# Designing a minibinder against a Corallococcus DUF3800 protein

The target is a DUF3800 domain-containing protein from Corallococcus.

Target sequence: MSDYGELGAAIGALVTTKQAAHGDSFGKSGAVMRILYPDGIPPERMDDALTVVRVLDKLFRIATDRDALGESPWRDIAGYALLSVARSERERDPPR

Starting binder: GKLSSDEKKLAKKALKQVLSEMKRAYEKRNGSIANSKKAEKAFGKLESALEAAVENGDYDPKEISTLLDDVIKLLA

Predicted complex (target, then binder):
């Protein structure tokens, strides 16, 4: 009967702990993106903006998630760059 | 594990892209970074710390978080 109440309290405590440790990386990334693109994200820069927000999120999480992820955050950031380069190369060399 | 040479290059590229966007946003409202010793130090310290972290694979998460916050304060 109290299983859902105890589960909810445990989940709430976990979320609170993660948010305190991460410093609200989700909200901080959004606030910075609004500063970087005060007039909105132009369609031609959307892929760049997606890369920027993913990198920002990793940077805000860096203080708390290194051991939890088991991987260097810099490898994740390298992955974001790889996807961006692959997309740019396809757009630079369109179908013939 | 340690990043390969290609991974280091890619990570630095993504980080420079983000720093470039932040510098552009700062300069749009405030003028050149070179005109402010505070801005020049904040951006320079963050950039150097991120590049060293990628190159060496060893970094202080609190230091990077502090340097990032210092730059963000300049943007606000």
């Amino acid at each position: 009967m109290s299983d859902y109440g105890e589960l909810g309290a445990a989940i709430g405590a976990l979320v609170t702990t993660k948010q305190a440790a991460h410093g609200d990386s989700f909200g901080k990334s959004g606030a910075v993106m609004r500063i970087l693109y005060p007039d909105g994200i132009p369609p031609e820069r959307m892929d760049d903006a997606l890369t920027v927000v993913r990198v920002l999120d990793k940077l805000f999480r860096i203080a708390t998630d290194r051991d939890a992820l088991g991987e260097s955050p810099w490898r994740d950031i390298a992955g974001y760059a790889l996807l961006s380069v692959a997309r740019s190369e396809r757009e630079r060399d369109p179908p013939r | 594990g340690k990043l390969s040479s290609d991974e280091k290059k890619l990570a630095k590229k993504a980080l420079k892209q983000v720093l470039s966007e932040m510098k552009r946003a700062y300069e749009k409202r405030n003028g050149s970074i070179a005109n402010s010793k505070k801005a020049e130090k904040a951006f320079g310290k963050l950039e150097s710390a991120l590049e060293a972290a990628v190159e060496n694979g060893d970094y202080d998460p609190k230091e990077i978080s502090t340097l990032l916050d210092d730059v963000i304060k300049l943007l606000a």

All structures and binding outcomes described here are predicted by computation rather than measured.

## 1. Candidate V18I

V18, in the binder's first helix, rests against target V52, V55 and L56. With V18I, predicted affinity falls. Isoleucine keeps V52 and V55 but loses L56, suggesting that its extra carbon fits this hydrophobic patch poorly.

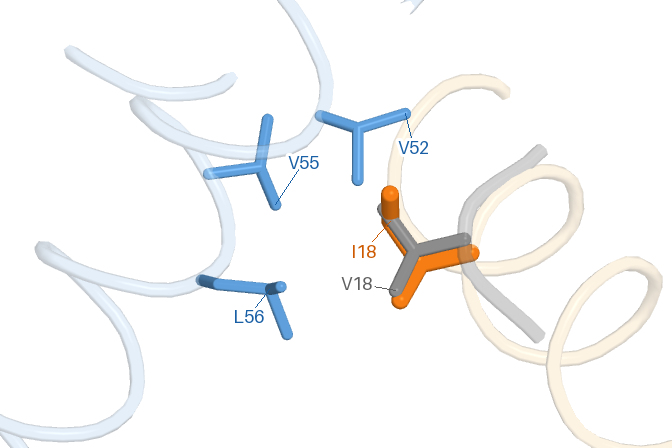
V18I beside target V52, V55 and L56, with the old side chain gray, the new one orange and target residues blue. In every panel, a dashed line is a polar contact in that particular model; the description keeps to bonds found in a majority of the models.

## 2. Candidate L10V, M22Y, Y59A, L68F

In the first helix, L10 touches target A78, A81 and L82, while M22 grazes V32, L36 and L56. Binder loop residue Y59 meets target I62, R66 and W74, and third-helix L68 meets L59 and F60. The set brings a large predicted loss, with no reliable bound structure. Removing bulk at some hydrophobic contacts while adding it at others may spoil the fit, but no substitution can be singled out.

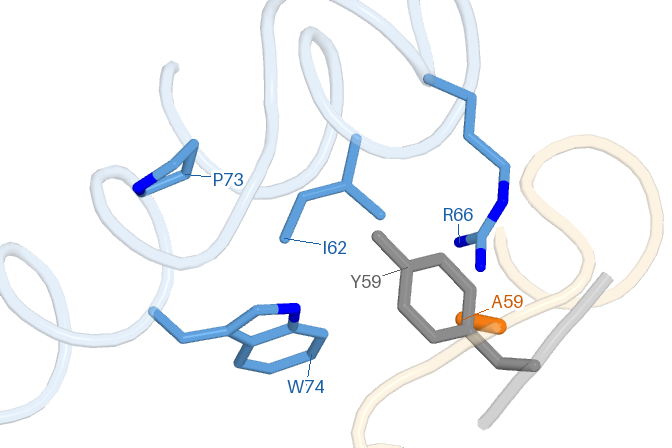
Y59A with target I62, R66, P73 and W74.

## 3. Candidate M22D

M22D replaces the methionine that lightly touches target V32, L36 and L56. It is computed to be strongly unfavorable, and the binder cannot be placed with confidence. A carboxylate among these nonpolar side chains would probably shed water without finding a partner, so even a light contact can restrict chemistry.

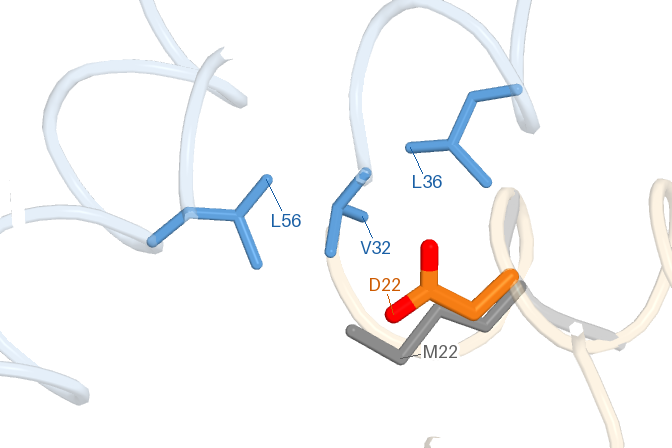
M22D, overlaid on the earlier pose, with target V32, L36 and L56.

## 4. Candidate S65G

S65, in the binder's third helix, sits against target A63. S65G is expected to enhance affinity and becomes the best design so far. Glycine only brushes A63. Although it usually weakens a helix, removing the side chain here may relieve crowding.

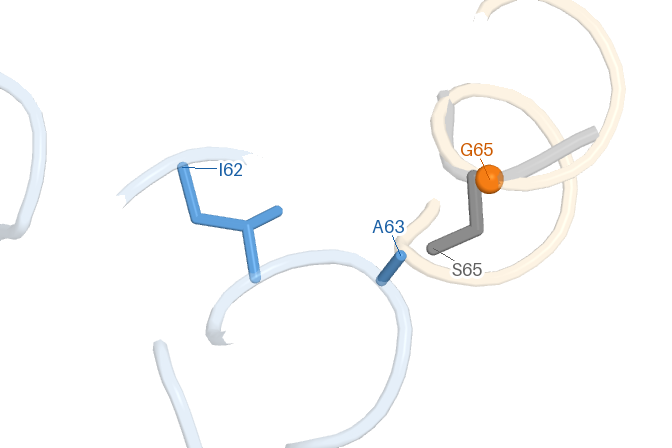
S65G near target I62 and A63.

## 5. Candidate L15I

First-helix L15 contacts target L59, W74 and I77. L15I leaves predicted affinity about level and is not retained. Isoleucine holds only W74, but binder L50 now reaches target L59, which may compensate.

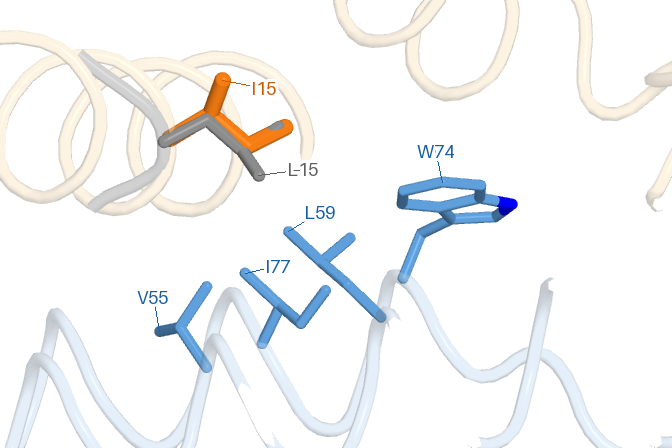
L15I with target V55, L59, W74 and I77.

## 6. Candidate P61S

P61, in the third helix, skims target I62, A63, D65 and R66. P61S is computed to be neutral and is set aside. Serine hydrogen-bonds to the target's I62 backbone and touches A63, perhaps offset by the loss of a salt bridge between binder K28 and target D39.

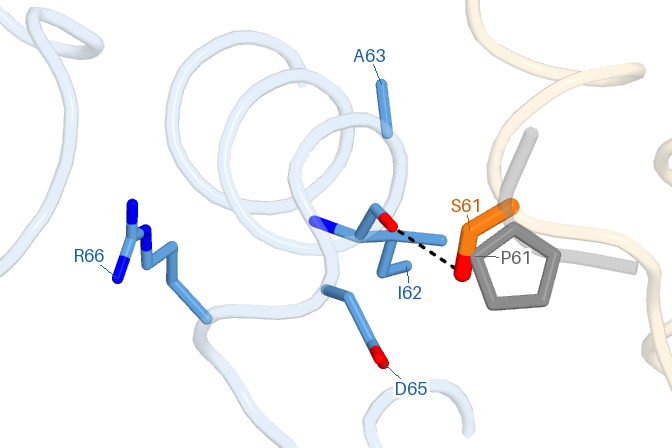
P61S beside target I62, A63, D65 and R66.

## 7. Candidate A53V

A53, in the second helix, lies against target W74. A53V is predicted to destabilize the complex. Valine still touches W74, while binder E7 loses its packing against target R75. The branched side chain may be too bulky, shifting the binder.

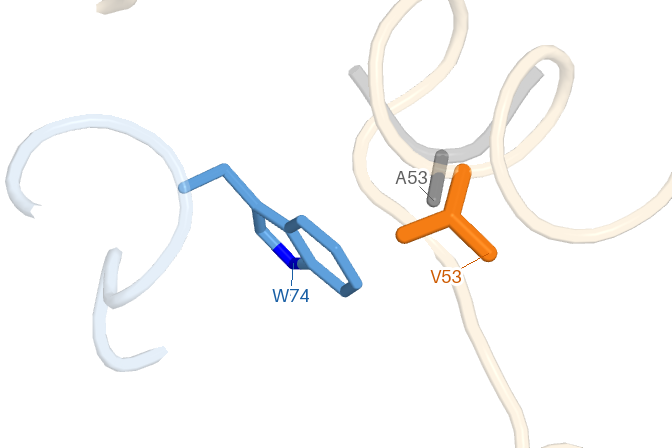
A53V next to target W74.

## 8. Candidate L10S, A11Y, Y59M, I72Y

Binder L10 covers target A78, A81 and L82, and its neighbor A11 also meets A78. Y59 contacts target I62, P73 and W74, and third-helix I72 contacts V32 and F60. Predicted affinity falls sharply, and no dependable complex emerges. Serine gives up hydrophobic surface and the new tyrosines may crowd their sites, though these effects cannot be separated.

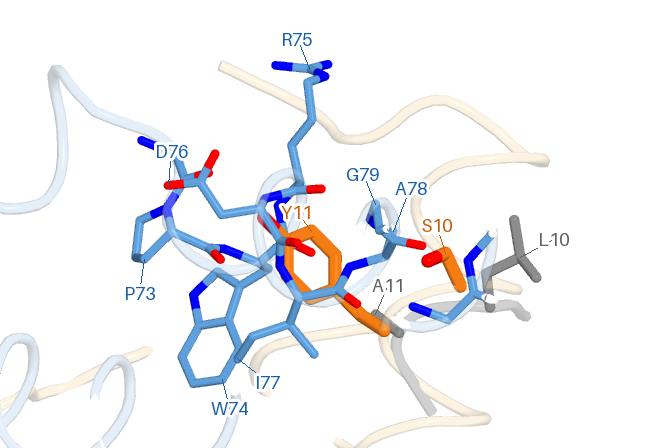
A11Y and L10S, overlaid on the earlier pose, with target residues including W74, A78, A81 and L82.

## 9. Candidate L10F

L10F puts an aromatic ring in place of the leucine on target A78, A81 and L82. Predicted affinity is essentially unchanged, so leucine stays. Phenylalanine touches the same residues, suggesting room for a larger hydrophobic group but no reward for it.

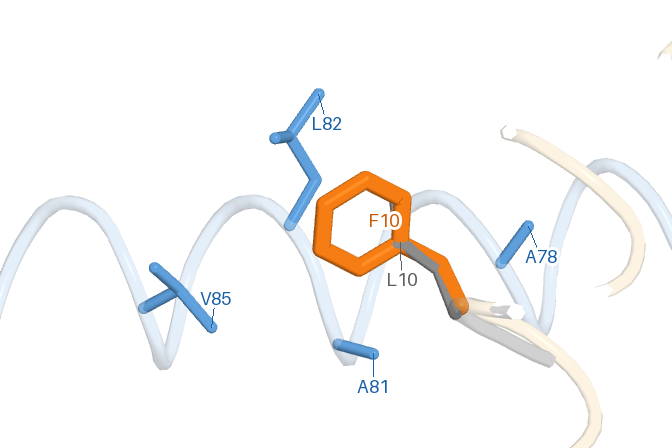
L10F with target A78, A81, L82 and V85.

## 10. Candidate E21L, P61Q, L68F, L75P

First-helix E21 forms a salt bridge with target R45. In the third helix, P61 grazes target I62, A63, D65 and R66, L68 contacts L59 and F60, and L75 brushes I35 and L36. The combination is expected to reduce affinity greatly and yields no trustworthy arrangement. The removed charge, a helix-breaking proline or added bulk at binder position 68 could each contribute.

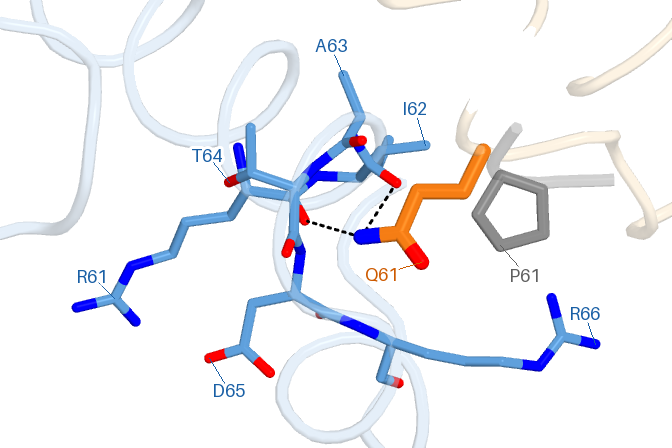
P61Q beside target residues R61 through R66.

## 11. Candidate E7Q, L15Y, Q17W, V54M

In the first helix, E7 pairs with target R75, L15 touches L59, W74 and I77, and Q17 meets V52 and hydrogen-bonds to the D48 backbone. Second-helix V54 contacts target W74. The result is a predicted loss.

Q7 forms no salt bridge, Y15 keeps only target W74, and M54 also stays on that ring. W17 spreads over target D48, T51 and V52. Elsewhere, binder K2, K28 and A53 lose their contacts with target R75, D39 and W74, respectively. These losses probably outweigh the new packing, which includes binder P61 and I64 on target A63.

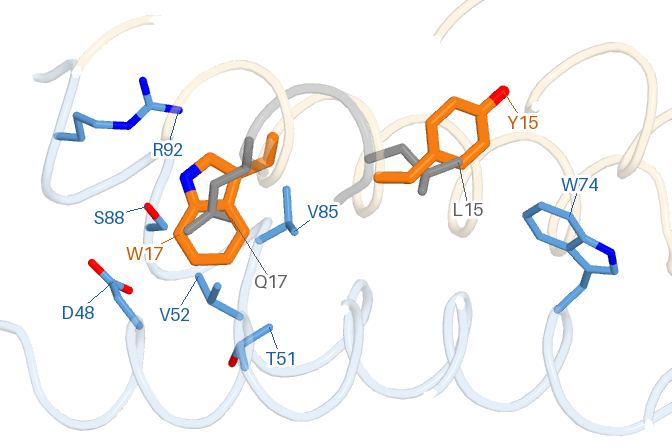
Q17W and L15Y with target residues including D48, T51, V52 and W74.

## 12. Candidate A53D

A53D introduces a charge where alanine meets target W74. It is computed to be unfavorable. Aspartate gains a salt bridge to target R66 and a hydrogen bond to W74, and binder L50 reaches target L59. However, binder L15 loses target L59 and I77, and binder Y59 loses W74. As with valine, a side chain larger than alanine seems to disturb other contacts.

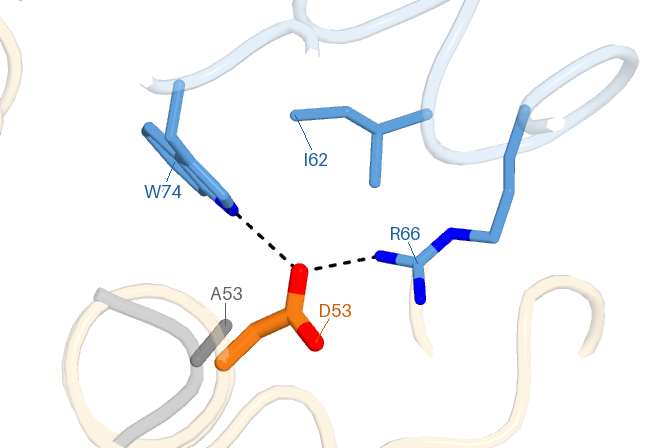
A53D with target I62, R66 and W74.

## 13. Candidate A14G, Q17M, K28R, A76Q

In the first helix, A14 skims target V55, I77 and A81, Q17 contacts V52 and the D48 backbone, and K28 pairs with D39. The binder's terminal A76 has no steady partner. Predicted affinity rises, and this becomes the best design so far.

M17 lies across target D48, T51 and V52, while R28 hydrogen-bonds to the L36 backbone and touches P38. G14 remains in light contact, and Q76 grazes target I35. Binder E21 gains target L36, although V18 loses L56. Broader packing may explain the gain, but the credit belongs to the set.

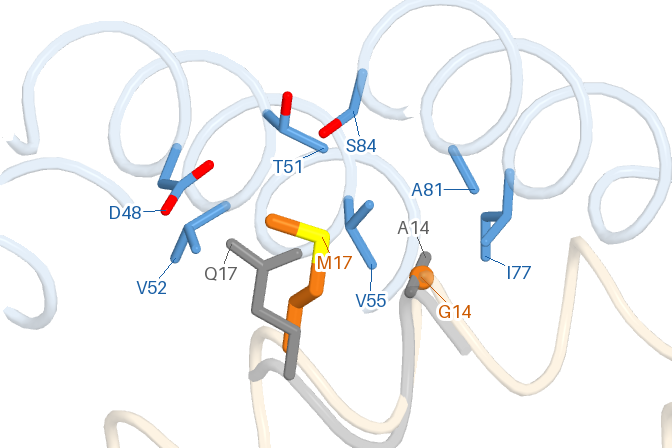
Q17M and A14G with target residues including D48, T51, V52, V55 and A81.

## 14. Candidate M17D, A25R, A53N, L68I

M17 covers target D48, T51 and V52, and first-helix A25 touches L36. Binder A53 meets target W74, and L68 meets L59 and F60. These substitutions are predicted to destabilize the complex severely, leaving its geometry uncertain. Aspartate might repel target D48, and both alanine sites may be overfilled.

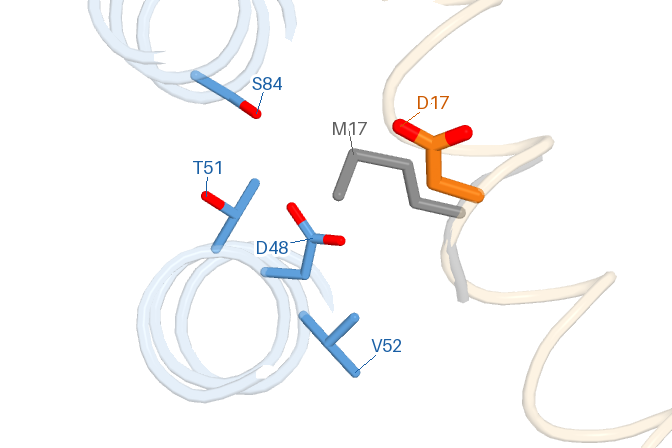
M17D, overlaid on the earlier pose, with target D48, T51, V52 and S84.

## 15. Candidate G1A, E21F, L50M, A53W

The binder's terminal G1 brushes target S72 and R75, E21 engages L36 and R45, and second-helix L50 and A53 both contact W74. A large predicted loss follows, without a credible binding mode. Tryptophan at position 53 fits the pattern of unfavorable enlargement there, though the other substitutions may contribute.

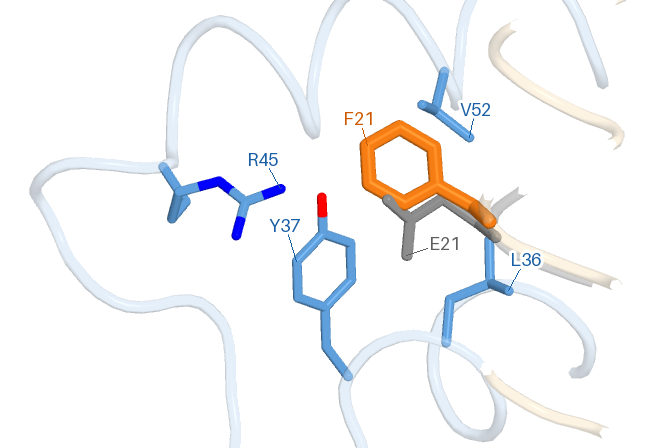
E21F near target L36, Y37, R45 and V52.

## 16. Candidate K45A

K45A shortens a second-helix lysine that has no lasting target contact. It is expected to leave affinity much the same and is not kept. Alanine also makes no steady contact, consistent with a position outside the interface.

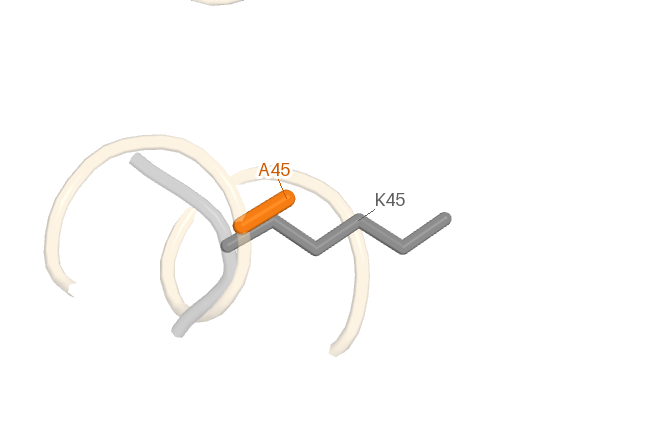
K45A, with no target residue close enough to draw.

## 17. Candidate A11V, E21T, V54M, Y59F

Binder A11 touches target A78, E21 engages L36 and R45, V54 meets W74, and Y59 meets I62 and W74. Predicted affinity holds about steady, and the set is not adopted.

V11 adds target W74, M54 keeps it, and F59 retains only I62. T21 touches target L36 and Y37 without the salt bridge. Elsewhere, packing is gained at target L59 and A63 and lost at I77, V52 and P38. The exchanges appear to balance, so the bridge to R45 seems dispensable in this context.

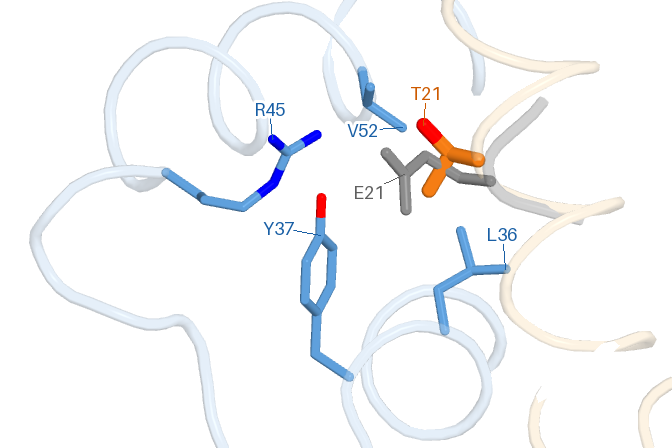
E21T with target L36, Y37, R45 and V52.

## 18. Candidate P61S

P61S is now tested on the newer background, where the proline touches target D65. It is computed to be neutral again, and proline stays. Serine once more bonds to the target's I62 backbone and contacts A63, apparently an even trade.

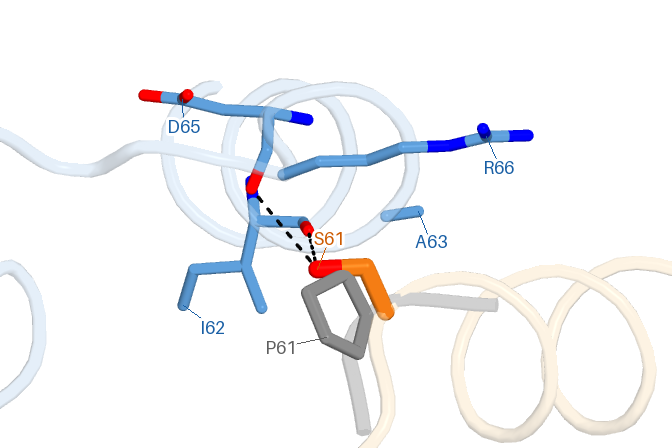
P61S with target I62, A63, D65 and R66.

## 19. Candidate G14A, G65S, L75F, Q76A

Binder G14 skims target V55, I77 and A81, and G65 skims A63. L75 rests on target I35, which Q76 grazes. The set is computed to be strongly unfavorable.

A14, S65 and F75 press against target A81, A63 and I35, respectively, while A76 has no steady contact. Binder V18 and L50 gain target L56 and L59, but M17 loses D48 and V52, and R28 loses P38. Added bulk may displace the binder. This agrees with the earlier predicted gain from S65G, without isolating any one cause.

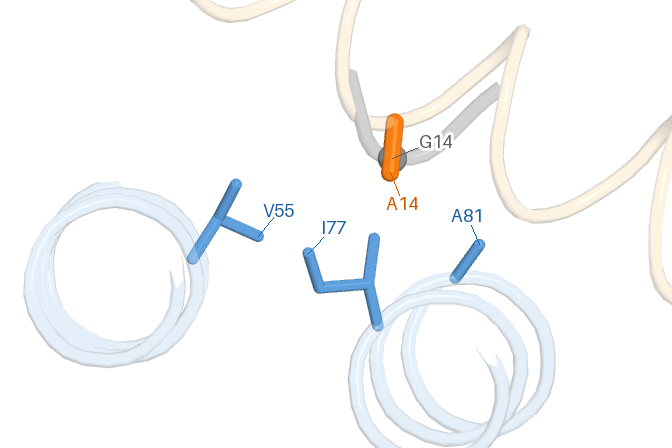
G14A beside target V55, I77 and A81.

## The resulting design

The best design overall is candidate 13, carrying A14G, Q17M, K28R, S65G and A76Q. Its predicted affinity exceeds that of the starting binder, and its interface is modelled with confidence.

Final sequence: GKLSSDEKKLAKKGLKMVLSEMKRAYERRNGSIANSKKAEKAFGKLESALEAAVENGDYDPKEIGTLLDDVIKLLQ

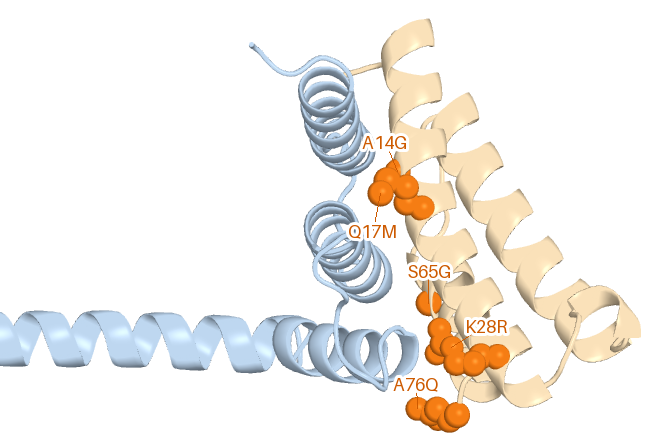
The final complex, with the target pale blue, the binder pale orange and side chains that differ from the start as orange spheres.

## What the predictions favor

The predictions favor closely fitted hydrophobic packing. Binder L3, L15, L50, A53, V54 and Y59 surround target W74. Binder L10 covers target A78, A81 and L82, V18 meets V52 and V55, and L68 and I72 share F60. Positions 10 and 15 tolerate phenylalanine and isoleucine, respectively, whereas position 18 prefers valine to isoleucine.

Small side chains are favored at binder positions 53 and 65, alanine and glycine respectively. M17 and R28 are favored as part of a set with G14 and Q76. Binder E7 and E21 pair with target R75 and R45, although the latter bridge appears replaceable.

The predictions argue against aspartate at binder position 22 and against enlarging position 53. They also caution against adding a hydrogen bond or salt bridge at the expense of neighboring hydrophobic contacts.